The site on the purine-binding chemotaxis protein CheW from a Pseudobdellovibrionaceae bacterium posed a mixed chemical problem. Leucine, valine and isoleucine side chains lay among arginines, lysines and acidic residues, so a binder had to cover nonpolar surface while accommodating charges of both signs. All structures and outcomes described here were computational predictions, assessed at the interface, and none was measured.

Target sequence: MSYEESKSSAKARQVATSERYLAFQLGKEQYAIPLLQVKEVIEMTEPTPMPKSPPFFKGIINLRGQVISVLDLRAKLQLQKIENGPKTAIIILDLDPELSIGVIVDRINSVQAFHGEDMSAAPNTMGGQDRFVTAIAKRDNKMTLILDIRATLDIADQQFLAQSRVNAA

Starting design: SIIERILERLGENAEDYEIEVEEFEEDGRSFADIYFEDKNGKGRYLFLILDGDRVVFALFRDEDGEAIETVYIDDLLELQ

In silico complex, binder last:
């Protein structure tokens, strides 16, 4: 018997899951979101576009029968556009029980723990371009911008996303 | 083992490595971070998120924790 993990999972080392983050690249900067927000990560699949959509909305995909709205947040973050490449991925997350979205990222960089001493509040001077960054994590001379993805979507955006799923069903 | 089946699907033979597994569960989902080290002492990590019988995220990382590649795996856990 060479495996112990299924029956001995109670022996797993203590890990503060709430301090783990999925780090990813958007443009020249590394961003991260709490790991527990991540439902799934899939390979880039070209979304089906919809007319009259906001710039951040790239379209929809069908993920095992579920319609997922795919977003590119670079415009909302005022980042330079980078063409999709072989490492481009879509992070799937739930905004609420009835609304799942996919966010296009340039690549996945790591799964890391960030502790309170690694983190500082985002400066108030970040204003429009970086106002969706809630904290800055610094570790090993590397800066990571903690992103609040829900905050990037105002009420009108969320209403559009909800309607787009109904129209695609 | 589940880990051995995942490694085999990825083209790896568990017997070639010294393996340490850290597992945890949160919000009804399972997470695993697998460290495996070859006979030359070179190691790497495989991080997994499992939702039931699906691997919904798999990431190879080097010894410094930096991503090597994201691996897209179908329903490995449905096979016996």
């Amino acid at each position: 018997m060479s495996y112990e993990e299924s029956k001995s999972s109670a022996k797993a080392r203590q890990v503060a899951t709430s301090e783990r983050y999925l780090a990813f690249q958007l443009g020249k900067e590394q961003y991260a979101i709490p790991l527990l927000q991540v439902k799934e990560v899939i390979e880039m699949t070209e979304p089906t576009p919809m007319p009259k959509s906001p710039p951040f909305f790239k379209g929809i995909i069908n993920l095992r029968g579920q319609v997922i709205s795919v977003l590119d947040l670079r415009a909302k973050l005022q980042l330079q556009k980078i063409e999709n490449g072989p490492k481009t991925a879509i992070i799937i997350l739930d905004l609420d029980p009835e609304l799942s979205i996919g966010v296009i990222v340039d690549r996945i960089n790591s799964v890391q723990a960030f502790h309170g001493e690694d983190m500082s509040a985002a400066p108030n001077t970040m204003g429009g371009q970086d106002r969706f960054v809630t904290a800055i994590a610094k570790r090993d001379n590397k800066m990571t911008l903690i992103l609040d993805i829900r905050a990037t979507l105002d009420i009108a955006d969320q209403q559009f996303l909800a309607q787009s799923r109904v129209n695609a069903a | 083992s589940i880990i051995e089946r995942i490694l085999e699907r990825l083209g790896e033979n568990a017997e070639d490595y010294e393996i340490e597994v850290e597992e945890f569960e949160e919000d009804g989902r399972s997470f695993a971070d697998i460290y495996f080290e070859d006979k030359n002492g070179k190691g790497r990590y495989l991080f997994l998120i499992l939702d039931g019988d699906r691997v919904v995220f798999a990431l190879f990382r080097d010894e410094d924790g930096e991503a090597i590649e994201t691996v897209y795996i179908d329903d490995l856990l449905e096979l016996q």

The starting design, an 80-residue minibinder, contacted the target mainly through its strands and loops. Each mutant was built on, and compared with, the best design so far, termed the baseline. Residues belong to the binder unless assigned to the target.

The first mutant combined Ile2→Val, at a helix 1 position without steady target contact, and Thr70→Asn, in strand 5, where threonine grazed target Val41 and Ile108. What the pair produced was much weaker predicted binding. Asn70 packed on target Ile108, but the pose shifted, and Phe57 and Arg61 both lost contact with target Val111. A polar amide may have suited this nonpolar patch poorly, although neither mutation was tested alone.

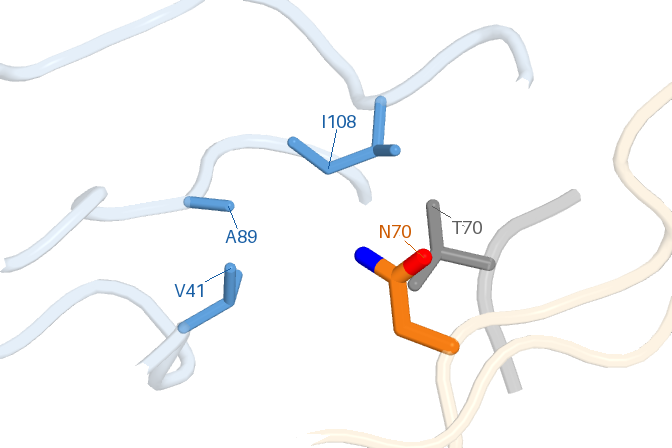
Thr70→Asn near target Val41, Ala89 and Ile108, with the old side chain gray, the new one orange and target residues blue. Only one of the repeated predictions is pictured each time, with dashes for its possible hydrogen bonds; only those that persist from model to model count as bonds in the text.

Val56→Ile and Arg61→Gln both lay in strand 4. Val56 had packed on target Glu40 and formed a backbone hydrogen bond with target Val41, while Arg61 had hydrogen-bonded to the target Val111 backbone. Predicted affinity went up, and this mutant became the baseline. Ile56 kept the packing without the backbone bond, and Gln61 preserved the bond to Val111, which evidently needed no positive charge. In the shifted pose, Arg29 gained packing on target Leu36 and Lys39 and a salt bridge with target Asp94, which may have accounted for the improvement.

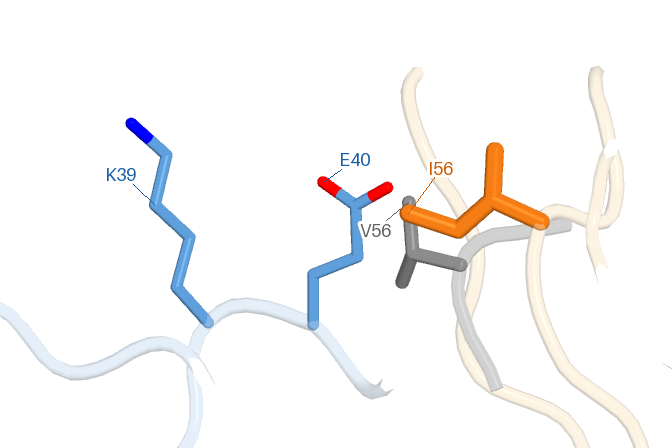
Val56→Ile beside target Lys39 and Glu40.

Glu12→Val and Gly65→Asp altered two loops. Glu12 had no steady target contact, and Gly65 only brushed target Asn109, Ser110 and Val111. The variant was predicted to leave the binder far less able to bind. Asp65 formed salt bridges with target Arg13 and Arg139, but the pose moved and Arg29 lost target Lys39 and Asp94. Since the aspartate looked well matched to its surroundings, the cost may have come from Val12 or the displacement.

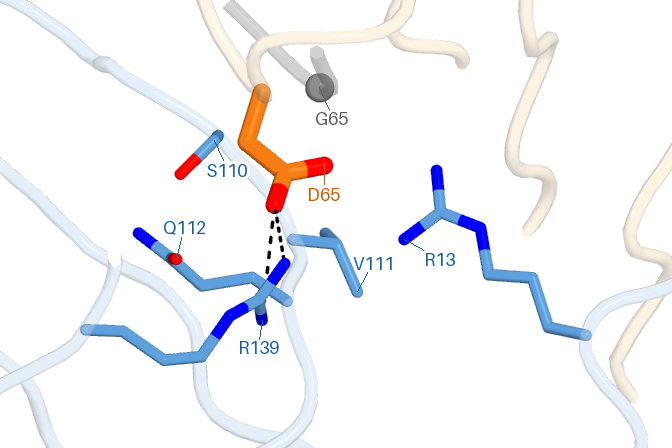
Gly65→Asp with target Arg13, Ser110, Val111, Gln112 and Arg139.

Phe24→Trp replaced a strand 1 ring that packed on target Thr17 and Arg20. It was paired with Arg29→Lys in strand 2, where arginine had bonded to the backbone of target Leu36 and Val38, packed on both and on Lys39, and reached Asp94. The result was much weaker modelled binding. Trp24 hydrogen-bonded to target Thr17 and still packed on Arg20, but the Glu22 salt bridge to that arginine disappeared. Lys29 kept only the backbone bonds. The larger indole may have disturbed neighbouring contacts.

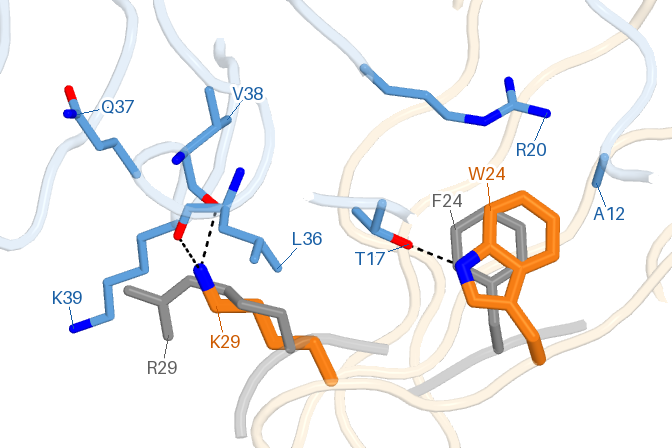
Arg29→Lys and Phe24→Trp with target Thr17, Arg20, Leu36, Val38 and Lys39.

Asp27→Asn and Tyr72→Phe changed a loop residue that skimmed target Leu36 and another that packed on target Val41, Ile42 and Glu43. Computed affinity stayed about level, and the baseline was retained. Asn27 made no steady contact, while Phe72 kept the tyrosine's partners and added target Ala89. The ring therefore seemed to matter more than the hydroxyl.

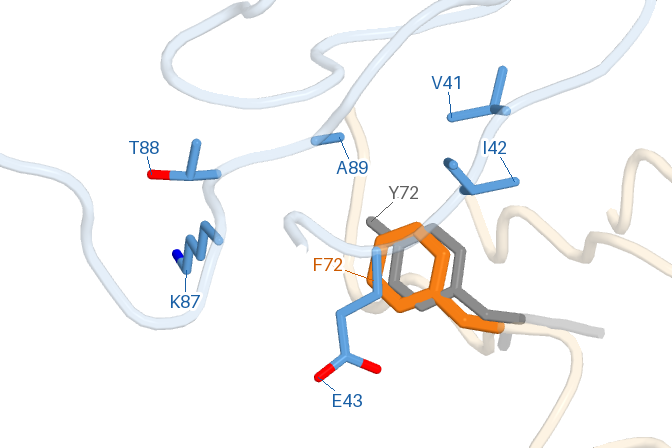
Tyr72→Phe against target Val41, Ile42, Glu43 and Ala89.

Phe24→Trp and Gly65→Asp were then combined with Asp74→Lys. Phe24 had rested on target Thr17 and Arg20, Gly65 had made only glancing contact, and Asp74, in helix 2, had no steady partner. This variant was expected to be far less able to bind the target. Asp65 paired with target Arg13 and Arg139, and Lys74 with target Glu43, yet Arg29 lost target Lys39 and Asp94. Both Trp24 mutants thus lacked the Asp94 salt bridge, which cast suspicion on the tryptophan without isolating it.

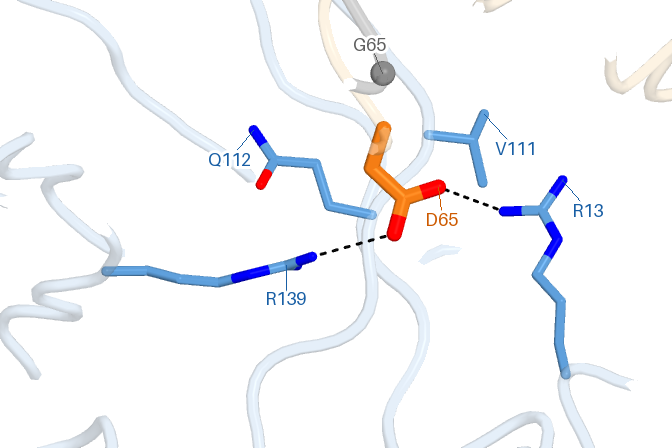
Gly65→Asp with target Arg13, Val111, Gln112 and Arg139.

Glu37→Tyr, at a strand 2 position without steady target contact, accompanied Tyr72→Phe, at the ring covering target Val41, Ile42 and Glu43. The two gave much weaker predicted binding. Tyr37 packed on target Lys7 and Ala10, the pose shifted, and Glu22 lost its salt bridge with target Arg20. Phe72 made the same contacts as in the earlier, neutral mutant, so Tyr37 was the likelier cause.

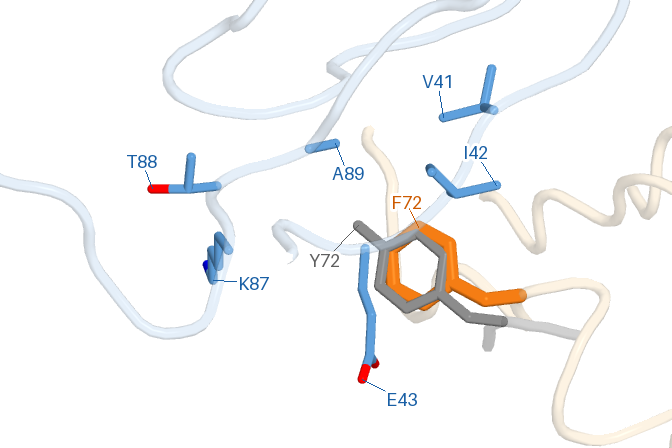
Tyr72→Phe beside target Val41, Ile42, Glu43 and Ala89.

Arg29→Lys, at the contact with target Leu36, Val38, Lys39 and Asp94, was next paired with Ile73→Glu in helix 2, where isoleucine packed on target Arg64. Predicted affinity was essentially flat, and neither mutation was kept. Here Lys29 retained the Asp94 salt bridge, the Leu36 backbone bond and packing on Leu36 and Val38, so lysine could evidently fill the role. Glu73 paired with target Arg64 but lay near target Glu40, and attraction and repulsion may have cancelled.

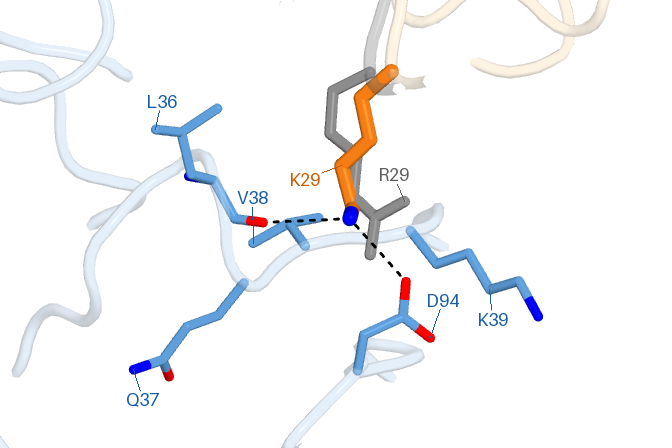
Arg29→Lys with target Leu36, Val38, Lys39 and Asp94.

Glu37→Lys reversed a charge with no steady target partner, and Phe47→Leu replaced a strand 3 ring that packed on target Leu35 and Val111. The modelled binder was left far less able to bind. Leu47 reached only Val111, and Lys37 found no partner. Salt bridges from Glu22 to target Arg20 and from Asp33 to target Arg13 were lost. Leucine was probably too small to span the patch, and added positive charge may also have been unwelcome near these arginines.

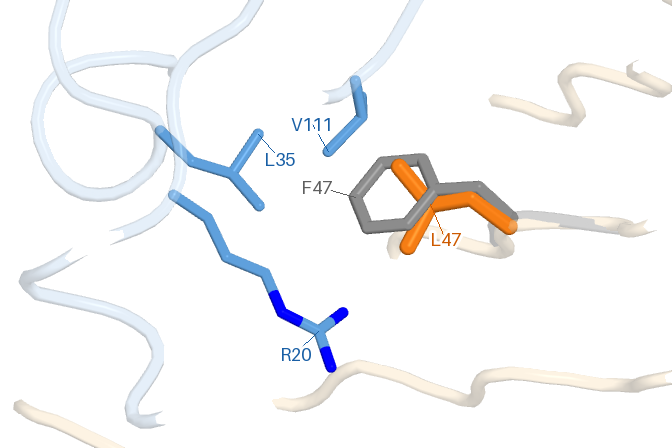
Phe47→Leu near target Arg20, Leu35 and Val111.

Glu26→Tyr and Ala67→Tyr introduced two large rings. Glu26, in strand 1, had packed on target Thr17 and Leu36, and Ala67, in a loop, had packed on target Asn109 and shared a backbone hydrogen bond with it. What followed was far poorer predicted binding. No reliable pose emerged, so new contacts could not be assigned. Crowding at the close backbone pairing was plausible but unconfirmed.

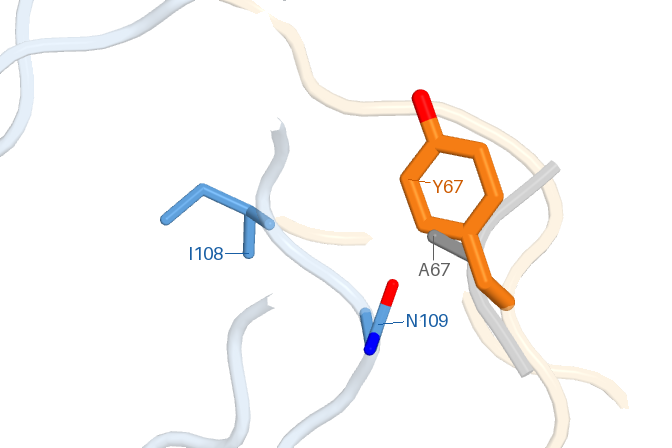
Ala67→Tyr near target Ile108 and Asn109.

Arg29→Gln removed the charge that paired with target Asp94, and Phe47→Tyr added a hydroxyl to the ring on target Leu35 and Val111. Computed affinity fell steeply. In a shifted pose, Gln29 only grazed target Val38 and Lys39, and Tyr47 lost Leu35, as leucine had. Position 29 appeared to need a long, positive side chain and position 47 a nonpolar ring, although their costs could not be separated.

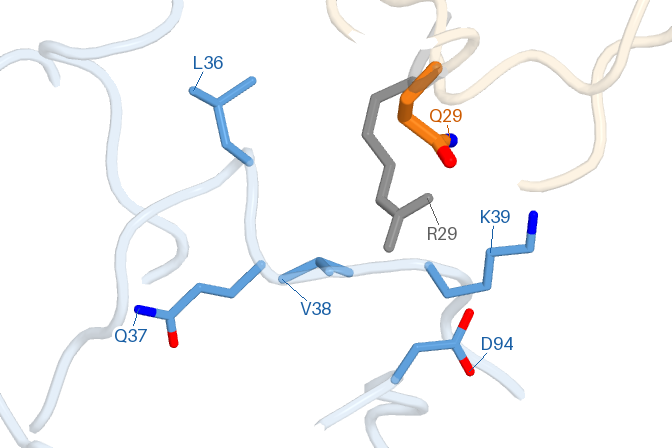
Arg29→Gln with target Leu36, Val38, Lys39 and Asp94.

Phe31→Gln and Tyr45→Gln removed a strand 2 ring from target Thr17 and Leu35 and a strand 3 ring from target Arg13. The variant was predicted to leave the binder less able to bind. Gln31 made only marginal contacts, Gln45 had no steady ones, and the shifted pose separated Glu22 and Phe24 from target Arg20. Flexible amides probably could not replace the broad packing faces of the rings.

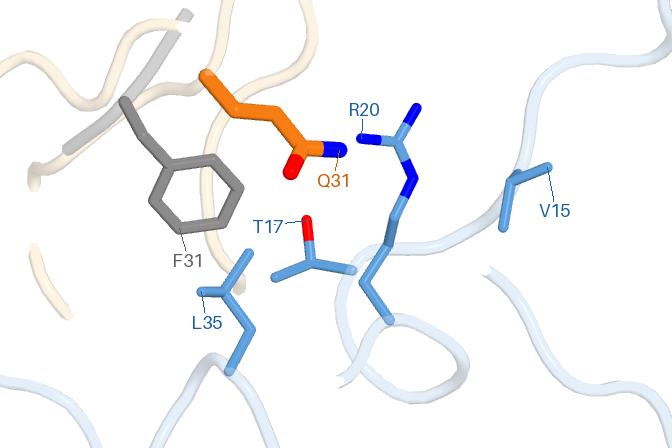
Phe31→Gln near target Val15, Thr17, Arg20 and Leu35.

Glu26→Ser shortened the residue on target Thr17 and Leu36, and Tyr72→His changed the ring on target Val41, Ile42 and Glu43. Together they produced much weaker modelled binding. Ser26 scarcely reached Leu36, and His72 hydrogen-bonded to and packed on Glu43 but left Val41 and Ile42. The pose shifted, and Arg29 lost target Asp94. The new hydrogen bond apparently did not repay the lost packing.

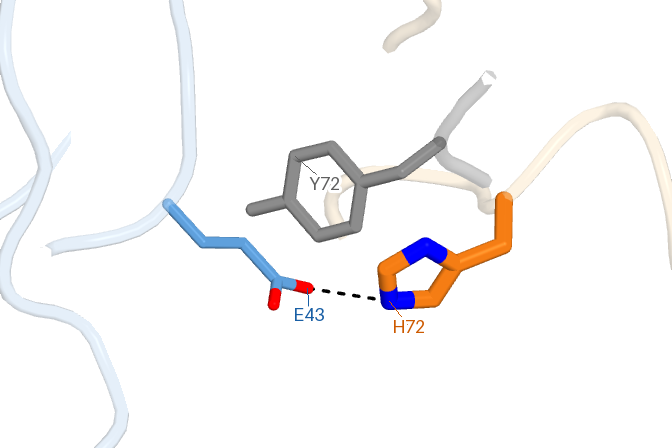
Tyr72→His beside target Glu43, with the old binder laid onto the new pose.

Glu26→Gln, Tyr45→Phe and Gly65→Ala were three conservative mutations, at residues that had respectively packed on target Thr17 and Leu36, packed on target Arg13, and brushed the target strand around Ser110. Predicted affinity dropped sharply. Gln26 and Ala65 made only faint contacts, and Phe45 had no steady partner. The Glu26 charge and the Tyr45 hydroxyl may have helped hold those side chains in place, but the contacts did not fully explain so large a loss.

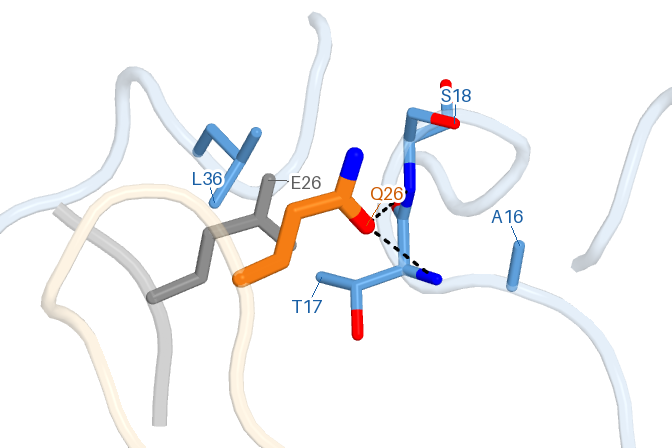
Glu26→Gln near target Ala16, Thr17, Ser18 and Leu36.

Glu22→Leu, in strand 1, and Glu66→His, in a loop, replaced acids that formed salt bridges with target Arg20 and Lys142, respectively. The binder was expected to be much less able to bind the target. Leu22 packed on target Gln14, His66 grazed target Asn109, and the shifted pose cost Arg29 its Asp94 salt bridge. The two ion pairs had probably helped to fix the binder's orientation.

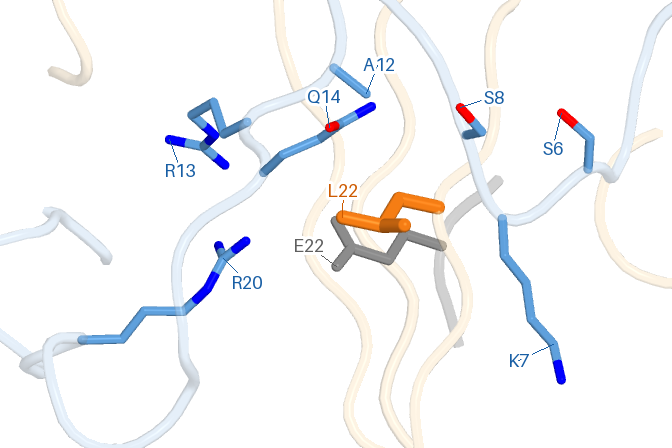
Glu22→Leu near target Ala12, Arg13, Gln14 and Arg20.

Arg29→Lys, Arg44→Lys and Gly65→Asp were made together. Arg29 had engaged target Leu36, Val38, Lys39 and Asp94, Arg44 in strand 3 had no steady contact, and Gly65 had only brushed the target. What they produced was tighter predicted binding, and the mutant became the baseline. Lys29 held Leu36, Val38 and Asp94, Lys44 remained without a partner, and Asp65 packed on target Gln112 and paired with target Arg139. Ile49 also gained target Glu40, and Gln61 target Ser110. Unlike the earlier Asp65 mutants, this one preserved the Asp94 salt bridge, which may have let the new ion pair count, though no single mutation could be credited.

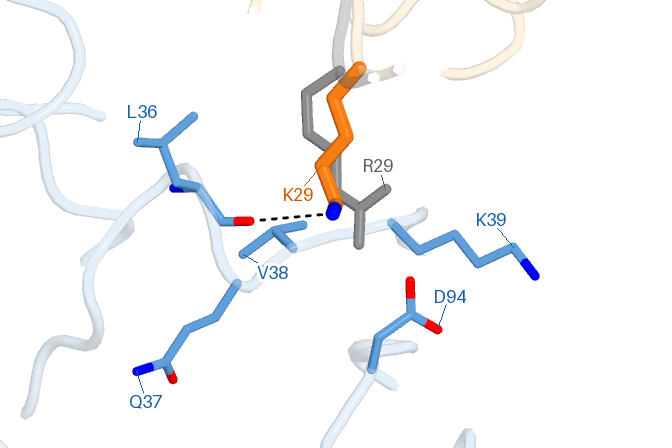
Arg29→Lys against target Leu36, Val38, Lys39 and Asp94.

The best design overall carried Arg29→Lys, Arg44→Lys, Val56→Ile, Arg61→Gln and Gly65→Asp. Its modelled interface was confident, and it was predicted to bind far better than the starting design.

Final design: SIIERILERLGENAEDYEIEVEEFEEDGKSFADIYFEDKNGKGKYLFLILDGDRVIFALFQDEDDEAIETVYIDDLLELQ

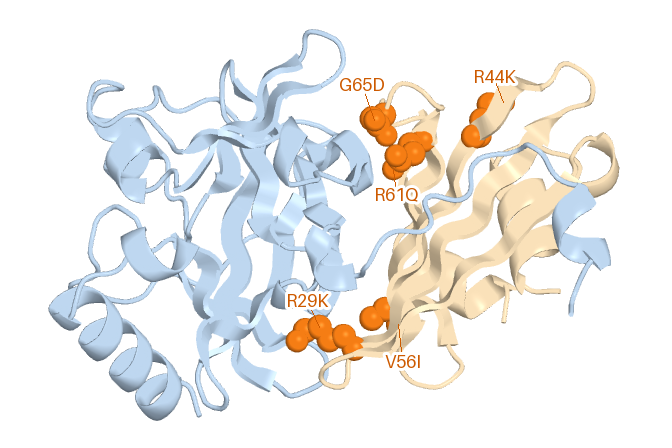
The whole final complex, with the target pale blue, the binder pale orange and the side chains that differ from the start as orange spheres.

The predictions favored a nonpolar centre, with Phe31 and Phe47 on target Leu35, Phe47 also on Val111, Phe57 on Val41 and Leu59 on Ile108. Tyrosine or phenylalanine at position 72 covered target Val41 and Ile42, while Phe24 and Tyr45 lay against target Arg20 and Arg13. Position 29 called for arginine or lysine able to reach both target Asp94 and the Leu36 backbone. Acids at positions 22, 33, 65 and 66 complemented target Arg20, Arg13, Arg139 and Lys142, and Glu26 packed on target Leu36. Gln61 and the small Ala67 supplied hydrogen bonds to the target backbone at Val111 and Asn109.

Since mutations always came in groups, the warnings were tentative. The predictions disfavored added bulk at positions 24, 37 and 67, smaller or more polar replacements for the rings at 31, 47 and 72, and loss of the charges at 22, 26, 29 and 66. New salt bridges did not rescue mutants that had lost established contacts, particularly the one with target Asp94.